Engineer: The target is RteC protein, from an unclassified Flavobacterium.

Target sequence: MKRFAKMRLFEYLEAKGSEVNLMDFQAAYEEFLSKLSDEFIKEPDLLRLYQSLTYSQLQLDDIDRMLHADDNKDVIQNYVQNASAYVKSQLKLVKWLIRKDRDITRNISKIESTRKKPIKWTKSKTDLVEFAYAAVASGSFNHGNVEIKELLGFLSETFEVSLGNFYDTFIEIRRRKGSRTVFLDEMVRMLTIKMDDTDNRSYERFRT

Starting binder sequence, the first baseline: MSKIRKYAKEIEELIEEMMGLDLKDPKDLEKFKKILKKIRKLFLKQFKELIKEQQEKKKKKKKKKKKKKK

Predicted complex (target, then binder):
């Protein structure tokens, strides 16, 4: 399990005689952190993850030993110790997860896979607020046992949309001079078109 | 230095918080993932502080080297 062994961070840590651009070094460290974090969530086999992290820890231990044998201590030792602390923190968490049910780990992997294909809200913030108020008013969530603040908090987090003062937004919606439900009216119209289109395709298929 | 040790303390507290979660609870599962990202960001902050310290040490060594030559 050597999935992290060839990452640029190790090249920079092992290249003591080469001048290292500090910005490139920081980028290599960030890549290492991101890769380990991603694999922590994606990997369904905790034993494989544990072995890969252990291998990375052994690499860092070897580099640290070589630095201690150097008569001229290198500033690299601080970076090696920082990377080692991160790997040790991940090993501690993996050991804890191994003691837990493997089904819990698969649930983590499923949630992260869903997040990599996000559903985004691409209409206006006002439209989202209008939708949420309609859903609360109709009792569509938790058998009507949900408050607007709770639902909009959930939607704001889920879609990563800052909604601001949605109580003020609802006042603006209520004060519309034309239709007060412009977005909902559009949704009804577009859904009706979709249903008619679907019916027409079914009719065309059976015509002949 | 104090920033690096502050971040290390925060990381330890976050790890202990993660180990107290019930991962069968969907709310705790989402909290686990959020804390994992927070720990990653704290380690990156520590790394950036180490770079700043290295740059300041190089600056001081250059000043001492110039004084010796004069």
């Amino acid at each position: 399990m050597k999935r992290f062994a060839k990452m640029r961070l190790f090249e920079y840590l092992e290249a003591k005689g080469s001048e290292v651009n500090l910005m490139d070094f920081q980028a290599a460290y960030e890549e290492f952190l991101s890769k380990l974090s991603d694999e922590f969530i994606k990997e369904p086999d905790l034993l494989r993850l544990y072995q890969s992290l252990t291998y990375s820890q052994l690499q860092l231990d070897d580099i640290d030993r070589m630095l201690h044998a150097d008569d001229n201590k290198d500033v690299i030792q601080n970076y090696v110790q920082n990377a080692s602390a991160y790997v040790k923190s991940q090993l501690k968490l993996v050991k804890w997860l191994i003691r837990k049910d493997r089904d819990i780990t698969r649930n983590i992997s499923k949630i992260e896979s869903t997040r990599k294909k996000p559903i985004k809200w691409t209409k206006s913030k006002t439209d989202l607020v209008e939708f949420a108020y309609a859903a609360v008013a109709s009792g569509s969530f938790n058998h009507g046992n949900v408050e607007i603040k709770e639902l909009l908090g959930f939607l704001s987090e889920t879609f990563e949309v800052s909604l601001g003062n949605f109580y003020d937004t609802f006042i603006e919606i209520r004060r519309r001079k034309g239709s007060r439900t412009v977005f909902l009216d559009e949704m009804v119209r577009m859904l009706t078109i979709k249903m008619d289109d679907t019916d027409n395709r079914s009719y065309e298929r059976f015509r002949t | 230095m104090s920033k690096i040790r502050k971040y290390a303390k925060e990381i330890e507290e976050l790890i202990e918080e993660m180990m107290g979660l019930d991962l069968k609870d969907p709310k705790d599962l989402e909290k686990f993932k959020k804390i994992l990202k927070k720990i990653r960001k704290l380690f990156l902050k520590q790394f950036k502080e180490l770079i700043k310290e290295q740059q300041e040490k190089k600056k001081k060594k250059k000043k001492k080297k110039k004084k010796k030559k004069k």

Analyst: Everything said here about structure or binding comes out of a computer model; none of it has been measured.

Engineer: The first variant is E30S/F47Y, with both positions on the binder's helix 2. What happens?

Analyst: It is predicted to weaken binding greatly, so the baseline stays. In the baseline, the binder's E30 has no steady contact with the target, while F47 nestles among the target's F25, Q26, Y29 and Y79. The variant gives no pose reliable enough to show what S30 or Y47 does. Tyrosine adds a polar hydroxyl to a largely aromatic setting, which may be unwelcome, but the two mutations came together and the loss can't be assigned.

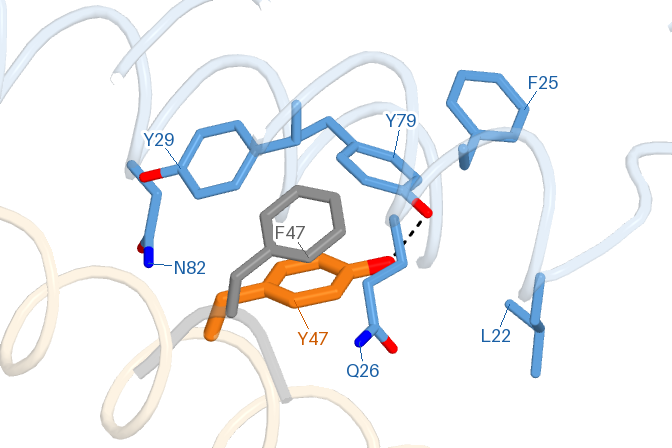
Close-up of F47Y, with the old side chain in gray, the new one in orange and target residues including F25, Y29 and Y79 in blue. Here and below, any dashes link polar atoms that lie close in one sampled model; the discussion ignores those that don't recur across predictions.

Engineer: Next is F43W/Q46Y, a little earlier on helix 2. Does more aromatic surface help?

Analyst: No, this variant is also predicted to weaken binding by a wide margin. The baseline's F43 sits against the target's A85, Y86 and S89, and Q46 hydrogen-bonds to the target's N82. Both replacements are bulkier, and Y46 also gives up the amide that Q46 brings to N82. Crowding is a plausible reason, though the new pose is too uncertain to confirm it.

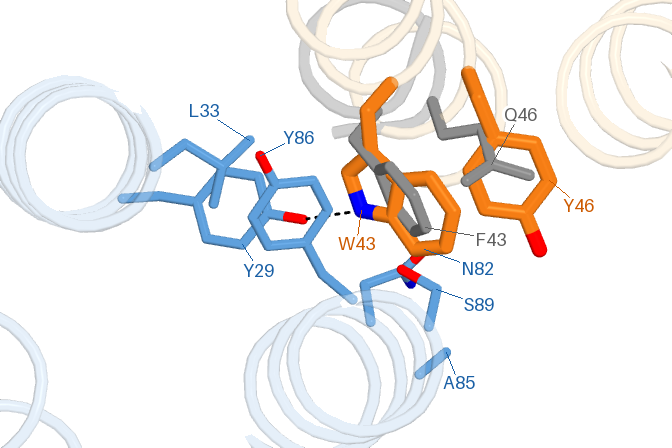
Close-up of F43W and Q46Y beside the target's N82, A85, Y86 and S89.

Engineer: What if the same stretch turns polar? The variant is F43R/L44S.

Analyst: Binding is predicted to weaken sharply, and the baseline is unchanged. F43 loses its aromatic ring to a long, charged side chain, and L44, which rests on the target's E30 in the baseline, shrinks to a small polar one. Losing two hydrophobic side chains at once probably hurts. The model offers no dependable placement for R43 or S44, so their new contacts remain unknown.

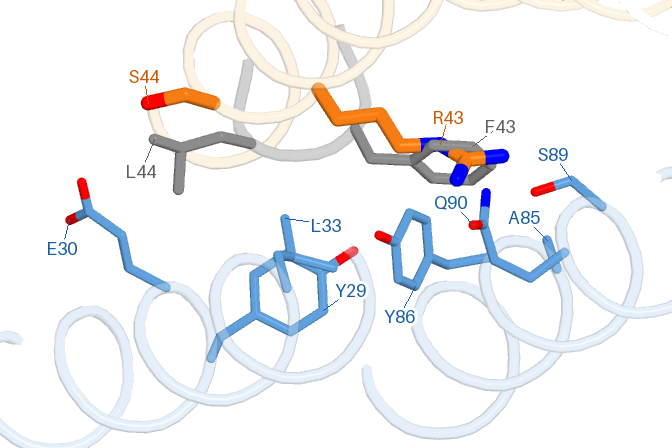
Close-up of F43R and L44S, with the variant laid onto the earlier design's pose, near the target's E30, L33, A85 and Y86.

Engineer: Then keep position 43 hydrophobic but drop the ring: F43I, joined by L50Q further along helix 2.

Analyst: That pair is predicted to weaken binding greatly as well. Isoleucine is still hydrophobic, but it lacks the flat aromatic face that F43 sets against A85, Y86 and S89 of the target. L50 packs on the target's N78, Y79 and N82, and glutamine swaps that hydrophobic side chain for a polar one. Either change could be behind the loss, and no trustworthy pose separates them.

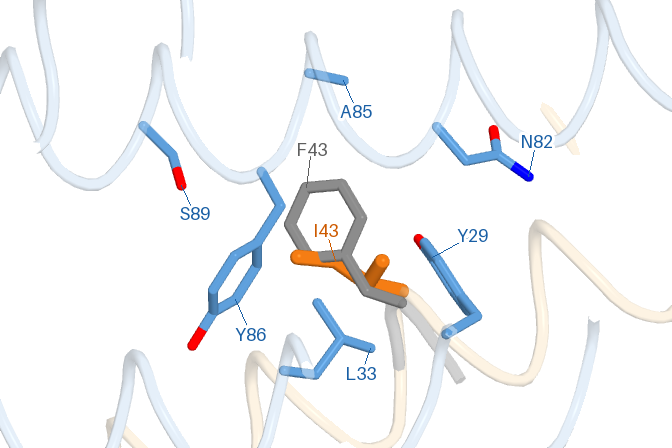
Close-up of F43I, with the target's A85, Y86 and S89 among the residues drawn.

Engineer: Keep L50Q, but restore a ring at 43 with F43Y. Is F43Y/L50Q any better?

Analyst: Not against the baseline: it is again predicted to weaken binding by a large amount. Tyrosine keeps the ring and adds a hydroxyl, so an aromatic side chain at 43 is not enough to rescue this combination. Because L50Q is present both times, it may be a shared cause, but that is only an inference. Once more, the interface isn't modelled clearly enough to read.

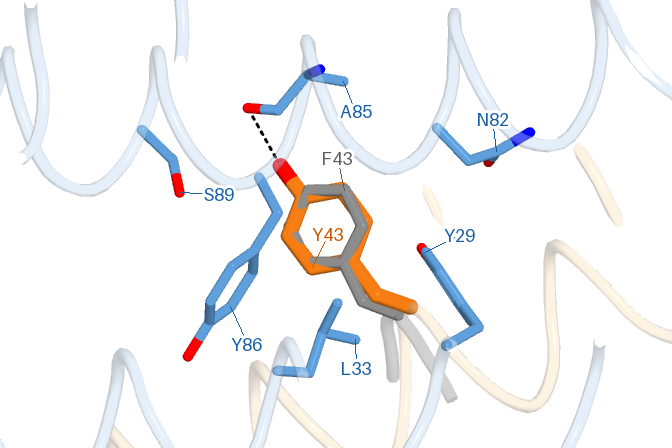
Close-up of F43Y, with the target's A85, Y86 and S89 among the residues drawn.

Engineer: Moving toward the start of helix 2, the variant is E30D/F32Y. One mutation keeps the charge, the other keeps the ring.

Analyst: Even so, it is predicted to weaken binding greatly. The binder's E30 has no steady target contact to lose. F32 does have one, packing on the target's F40, W96 and L97, a strongly hydrophobic group. A hydroxyl may sit poorly there, which would make F32Y the likelier problem, but E30D isn't tested separately and the variant's pose is unreliable.

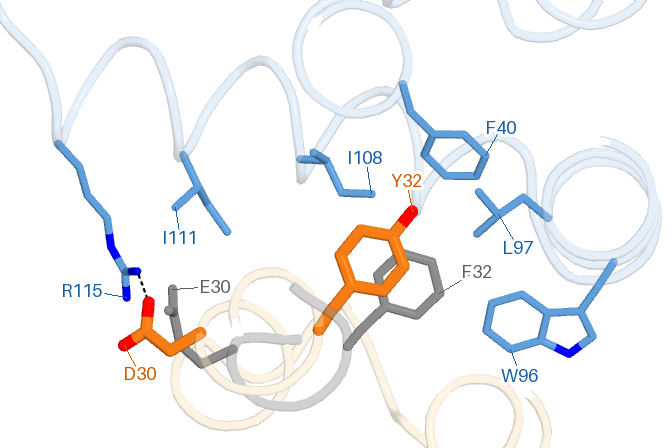
Close-up of F32Y and E30D near the target's F40, W96 and L97.

Engineer: What about threonine at two helix 2 positions, F43T/Q54T?

Analyst: This one is predicted to weaken binding severely, leaving the baseline in place. T43 is much smaller than phenylalanine and has no ring to lay against the target's A85, Y86 and S89. Q54 packs on the target's L22, V75 and Y79 and hydrogen-bonds to Y79; threonine is shorter but can still hydrogen-bond. The shrinkage at 43 looks like the larger disruption, though the model can't show where either threonine ends up.

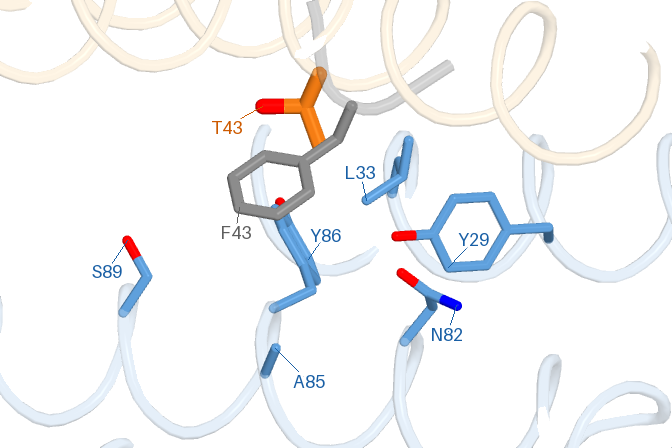
Close-up of F43T, with the target's A85, Y86 and S89 among the residues drawn.

Engineer: Now Q54T returns with a different partner, Q55L, also near the end of helix 2.

Analyst: Q54T/Q55L is predicted to strengthen binding, and both mutations carry forward into the new baseline. T54 keeps its hydrogen bond to the target's Y79 and its contact with L22, while giving up packing on V75 and Y79. L55 still touches the target's L22, now as a hydrophobic side chain meeting another, which is a reasonable source of the gain. The backbone of the binder's I51 also picks up a hydrogen bond to Y79. The two mutations' shares can't be split, but Q54T is evidently tolerated in this pairing.

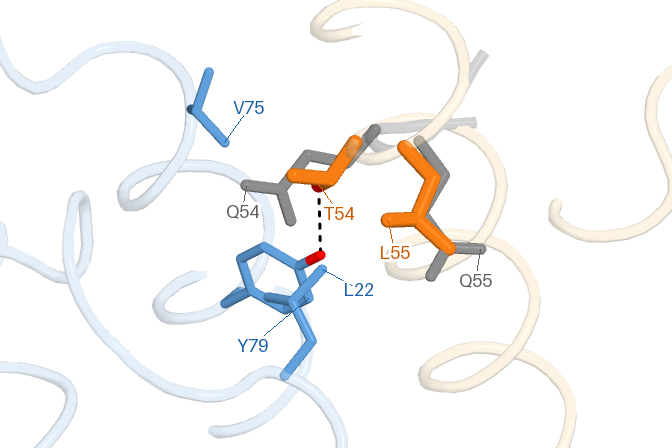
Close-up of Q54T and Q55L beside the target's L22, V75 and Y79.

Engineer: On that baseline, try L29R/F47Y. Position 29 is at the start of helix 2, and F47Y appears with a new partner.

Analyst: Binding is predicted to weaken greatly, so T54 and L55 stay and these two mutations don't. L29 has no steady target contact in this baseline, whereas F47 still packs on F25, Q26, Y29 and Y79 of the target. The added hydroxyl at 47 is again a suspect, but arginine also brings a positive charge to a formerly hydrophobic position. With no firm pose, neither can be cleared.

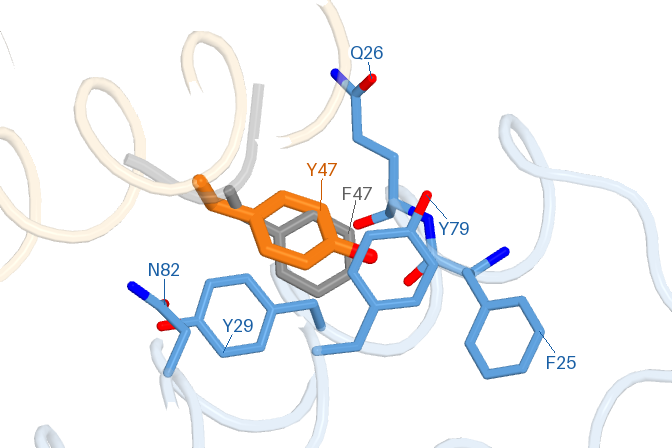
Close-up of F47Y beside the target's F25, Q26, Y29 and Y79.

Engineer: If a hydrophobic side chain suits position 55, would more of them nearby do the same? The variant is K48L/T54F.

Analyst: It is predicted to weaken binding by a wide margin, and this time the contacts can be read. L48 still packs on the target's Q26, as K48 does. F54 loses threonine's hydrogen bond to the target's Y79 and its contact with L22, packing on V75 instead. The backbone hydrogen bonds from the binder's L50 and I51 to Y79 vanish too. Phenylalanine can't replace threonine's side-chain hydrogen bond, and its bulk may disturb the neighbors, though K48L can't be ruled out.

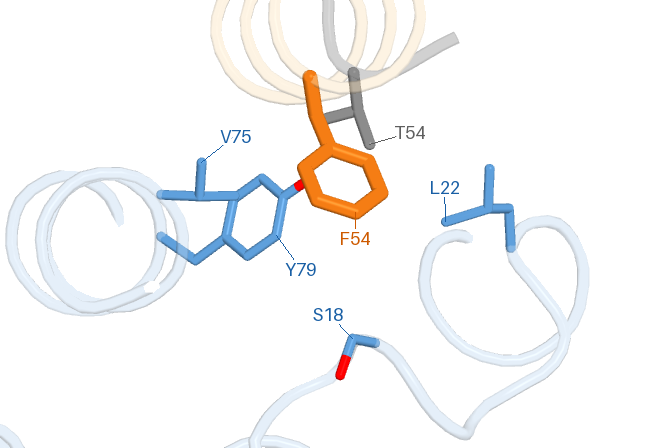
Close-up of T54F near the target's L22, V75 and Y79.

Engineer: The next variant is L50E/L55F: a charge at one position, a larger hydrophobic side chain at the other.

Analyst: The prediction is much weaker binding, and the baseline holds. E50 trades L50's packing on the target's N78, Y79 and N82, plus its backbone hydrogen bond to Y79, for a hydrogen bond to N82. Meanwhile the binder's Q46 loses its own bond to N82. F55 keeps L22 and adds V75, so it doesn't look short of contact. Putting a charge where a hydrophobic side chain packed is the likelier fault, but the pair isn't separated.

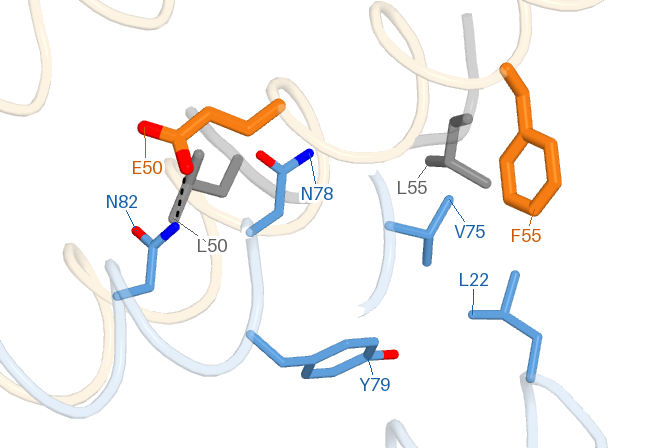
Close-up of L50E and L55F, with the target's L22, V75, N78, Y79 and N82 drawn.

Engineer: What does R40H/F47K do, again on helix 2?

Analyst: It is predicted to weaken binding greatly. R40 packs on the target's L33, and histidine is shorter. F47K is the more drastic swap, replacing a ring among F25, Q26, Y29 and Y79 of the target with a flexible, charged chain. That probably removes favorable packing, but the pose is too uncertain to show it, and R40H may contribute.

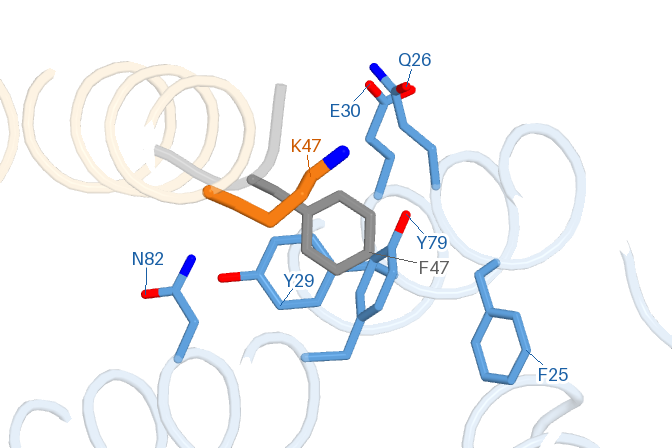
Close-up of F47K near the target's F25, Q26, Y29 and Y79.

Engineer: And two neutral polar side chains, F43N/L44Q?

Analyst: Binding is predicted to weaken sharply, with the baseline unchanged. Asparagine at 43 is smaller, polar and ringless, a poor substitute for phenylalanine against the target's A85, Y86 and S89. At 44, glutamine replaces a leucine that packs on the target's Y29 and E30. Lost hydrophobic packing is the simplest explanation; no dependable pose shows how the new side chains sit.

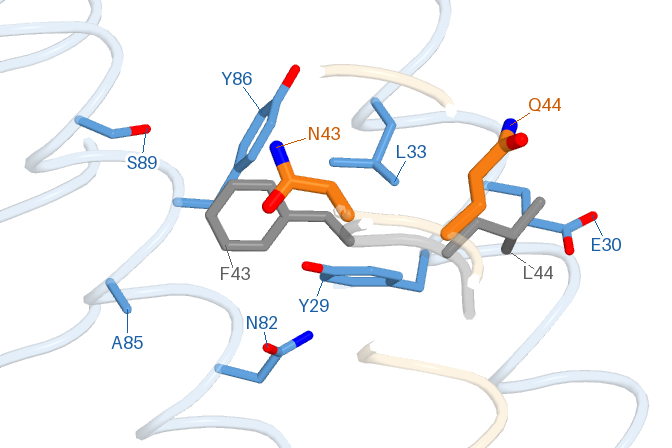
Close-up of F43N and L44Q near the target's Y29, E30, A85 and Y86.

Engineer: Helix 1 now gets a change: M19I, combined with F47Y on helix 2.

Analyst: M19I/F47Y is predicted to weaken binding greatly. M19 packs on the target's K92, L93 and W96, and its backbone hydrogen-bonds to W96. Isoleucine is hydrophobic too, but stiffer and branched, so it may not fit the same space. F47Y has now appeared with three different partners, each time with a large predicted loss. That raises suspicion of the hydroxyl without isolating it.

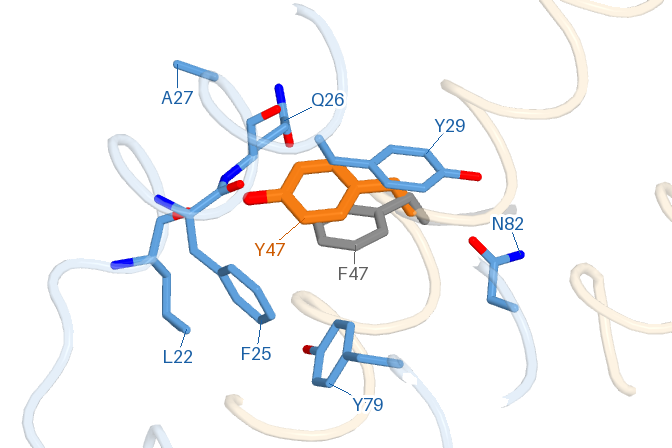
Close-up of F47Y, with the variant laid onto the earlier design's pose, near the target's F25, Q26, Y29 and Y79.

Engineer: Next, K24D/K33I removes two lysines, one in the loop between the helices and one on helix 2.

Analyst: This variant is predicted to strengthen binding, so D24 and I33 join T54 and L55 in the baseline. K24 only grazes the target's I104, whereas D24 forms a salt bridge with the target's R102. K33 has no steady target contact, and I33 packs on the target's I108. Opposite charges in one place and a hydrophobic match in the other plausibly account for the gain, though their shares are unknown. The binder's M19 does lose its contact with L93.

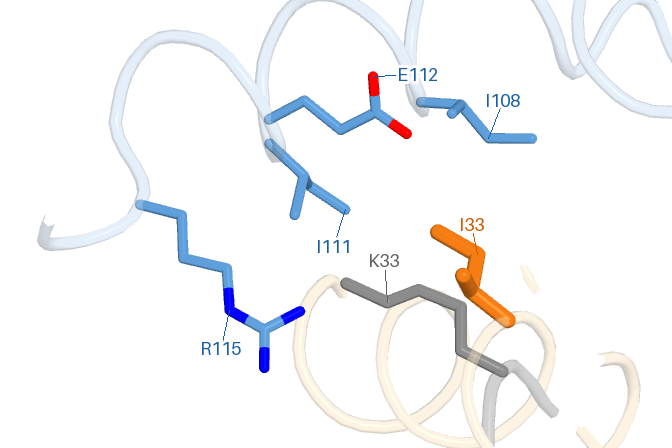
Close-up of K33I, with the target's I108, I111, E112 and R115 drawn.

Engineer: Finally, F32Y comes back, now with K48R. Does the new baseline accept it?

Analyst: No, it is predicted to weaken binding, though less drastically than the earlier losing variants. Y32 keeps the target's W96 and L97 and adds I108, but loses F40. R48 swaps contact with the target's Q26 for a salt bridge with the target's E30. The binder's M19 and L44 also gain contacts, with L93 and L33. Those gains don't explain a loss; tyrosine's polarity among hydrophobic residues is one possible reason.

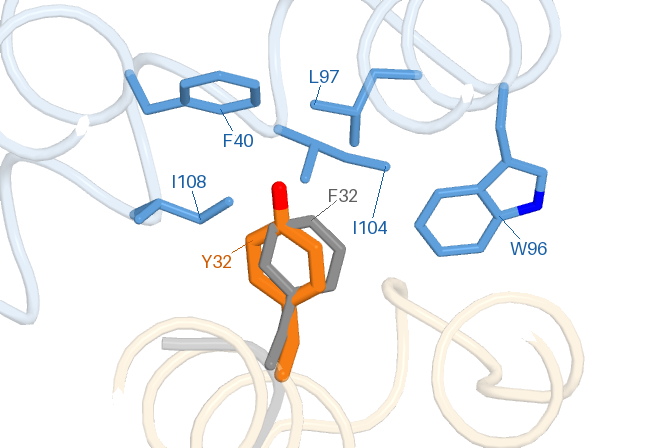
Close-up of F32Y near the target's F40, W96, L97 and I108.

Engineer: So which design comes out on top?

Analyst: The baseline carrying K24D, K33I, Q54T and Q55L. It is predicted to bind far more strongly than the starting design.

Final binder sequence: MSKIRKYAKEIEELIEEMMGLDLDDPKDLEKFIKILKKIRKLFLKQFKELIKETLEKKKKKKKKKKKKKK

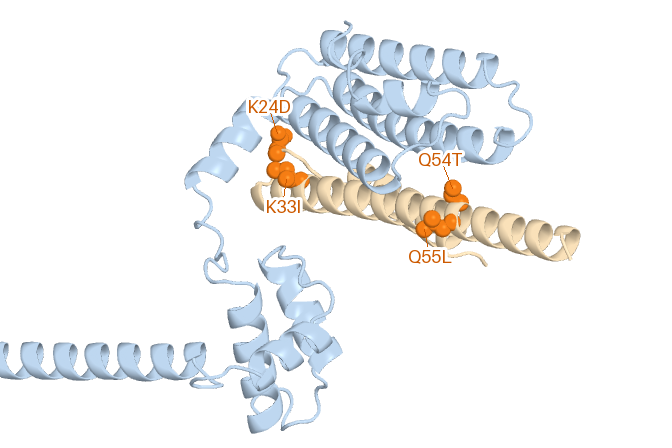
The whole final complex, with the target in pale blue, the binder in pale orange and the side chains that differ from the start shown as orange spheres.

Engineer: What does this target want from a binder?

Analyst: The predictions favor a hydrophobic face on helix 2, supported by helix 1. At 43, phenylalanine is the side chain to keep: tryptophan, tyrosine, isoleucine, threonine, asparagine and arginine all appear in variants with large predicted losses, though always with a partner mutation. F47 and F32 also look best left as phenylalanine, since tyrosine fares poorly at both, and lysine does at 47, with the same caveat. Leucine suits 50, where glutamine and glutamate both accompany losses, and probably 44. M19 is worth keeping on helix 1.

Engineer: And where do polar side chains belong?

Analyst: Where they have a partner on the target. The predictions favor threonine at 54, hydrogen-bonding to Y79, glutamine at 46 for N82, and aspartate at 24 facing R102. Leucine at 55 meets L22, and isoleucine at 33 meets I108. What to avoid is polarity or charge within the hydrophobic face, and extra bulk at 54. More contacts alone are no guarantee, as F32Y/K48R shows. Since every variant here pairs two mutations, these are preferences to test one at a time, not settled rules.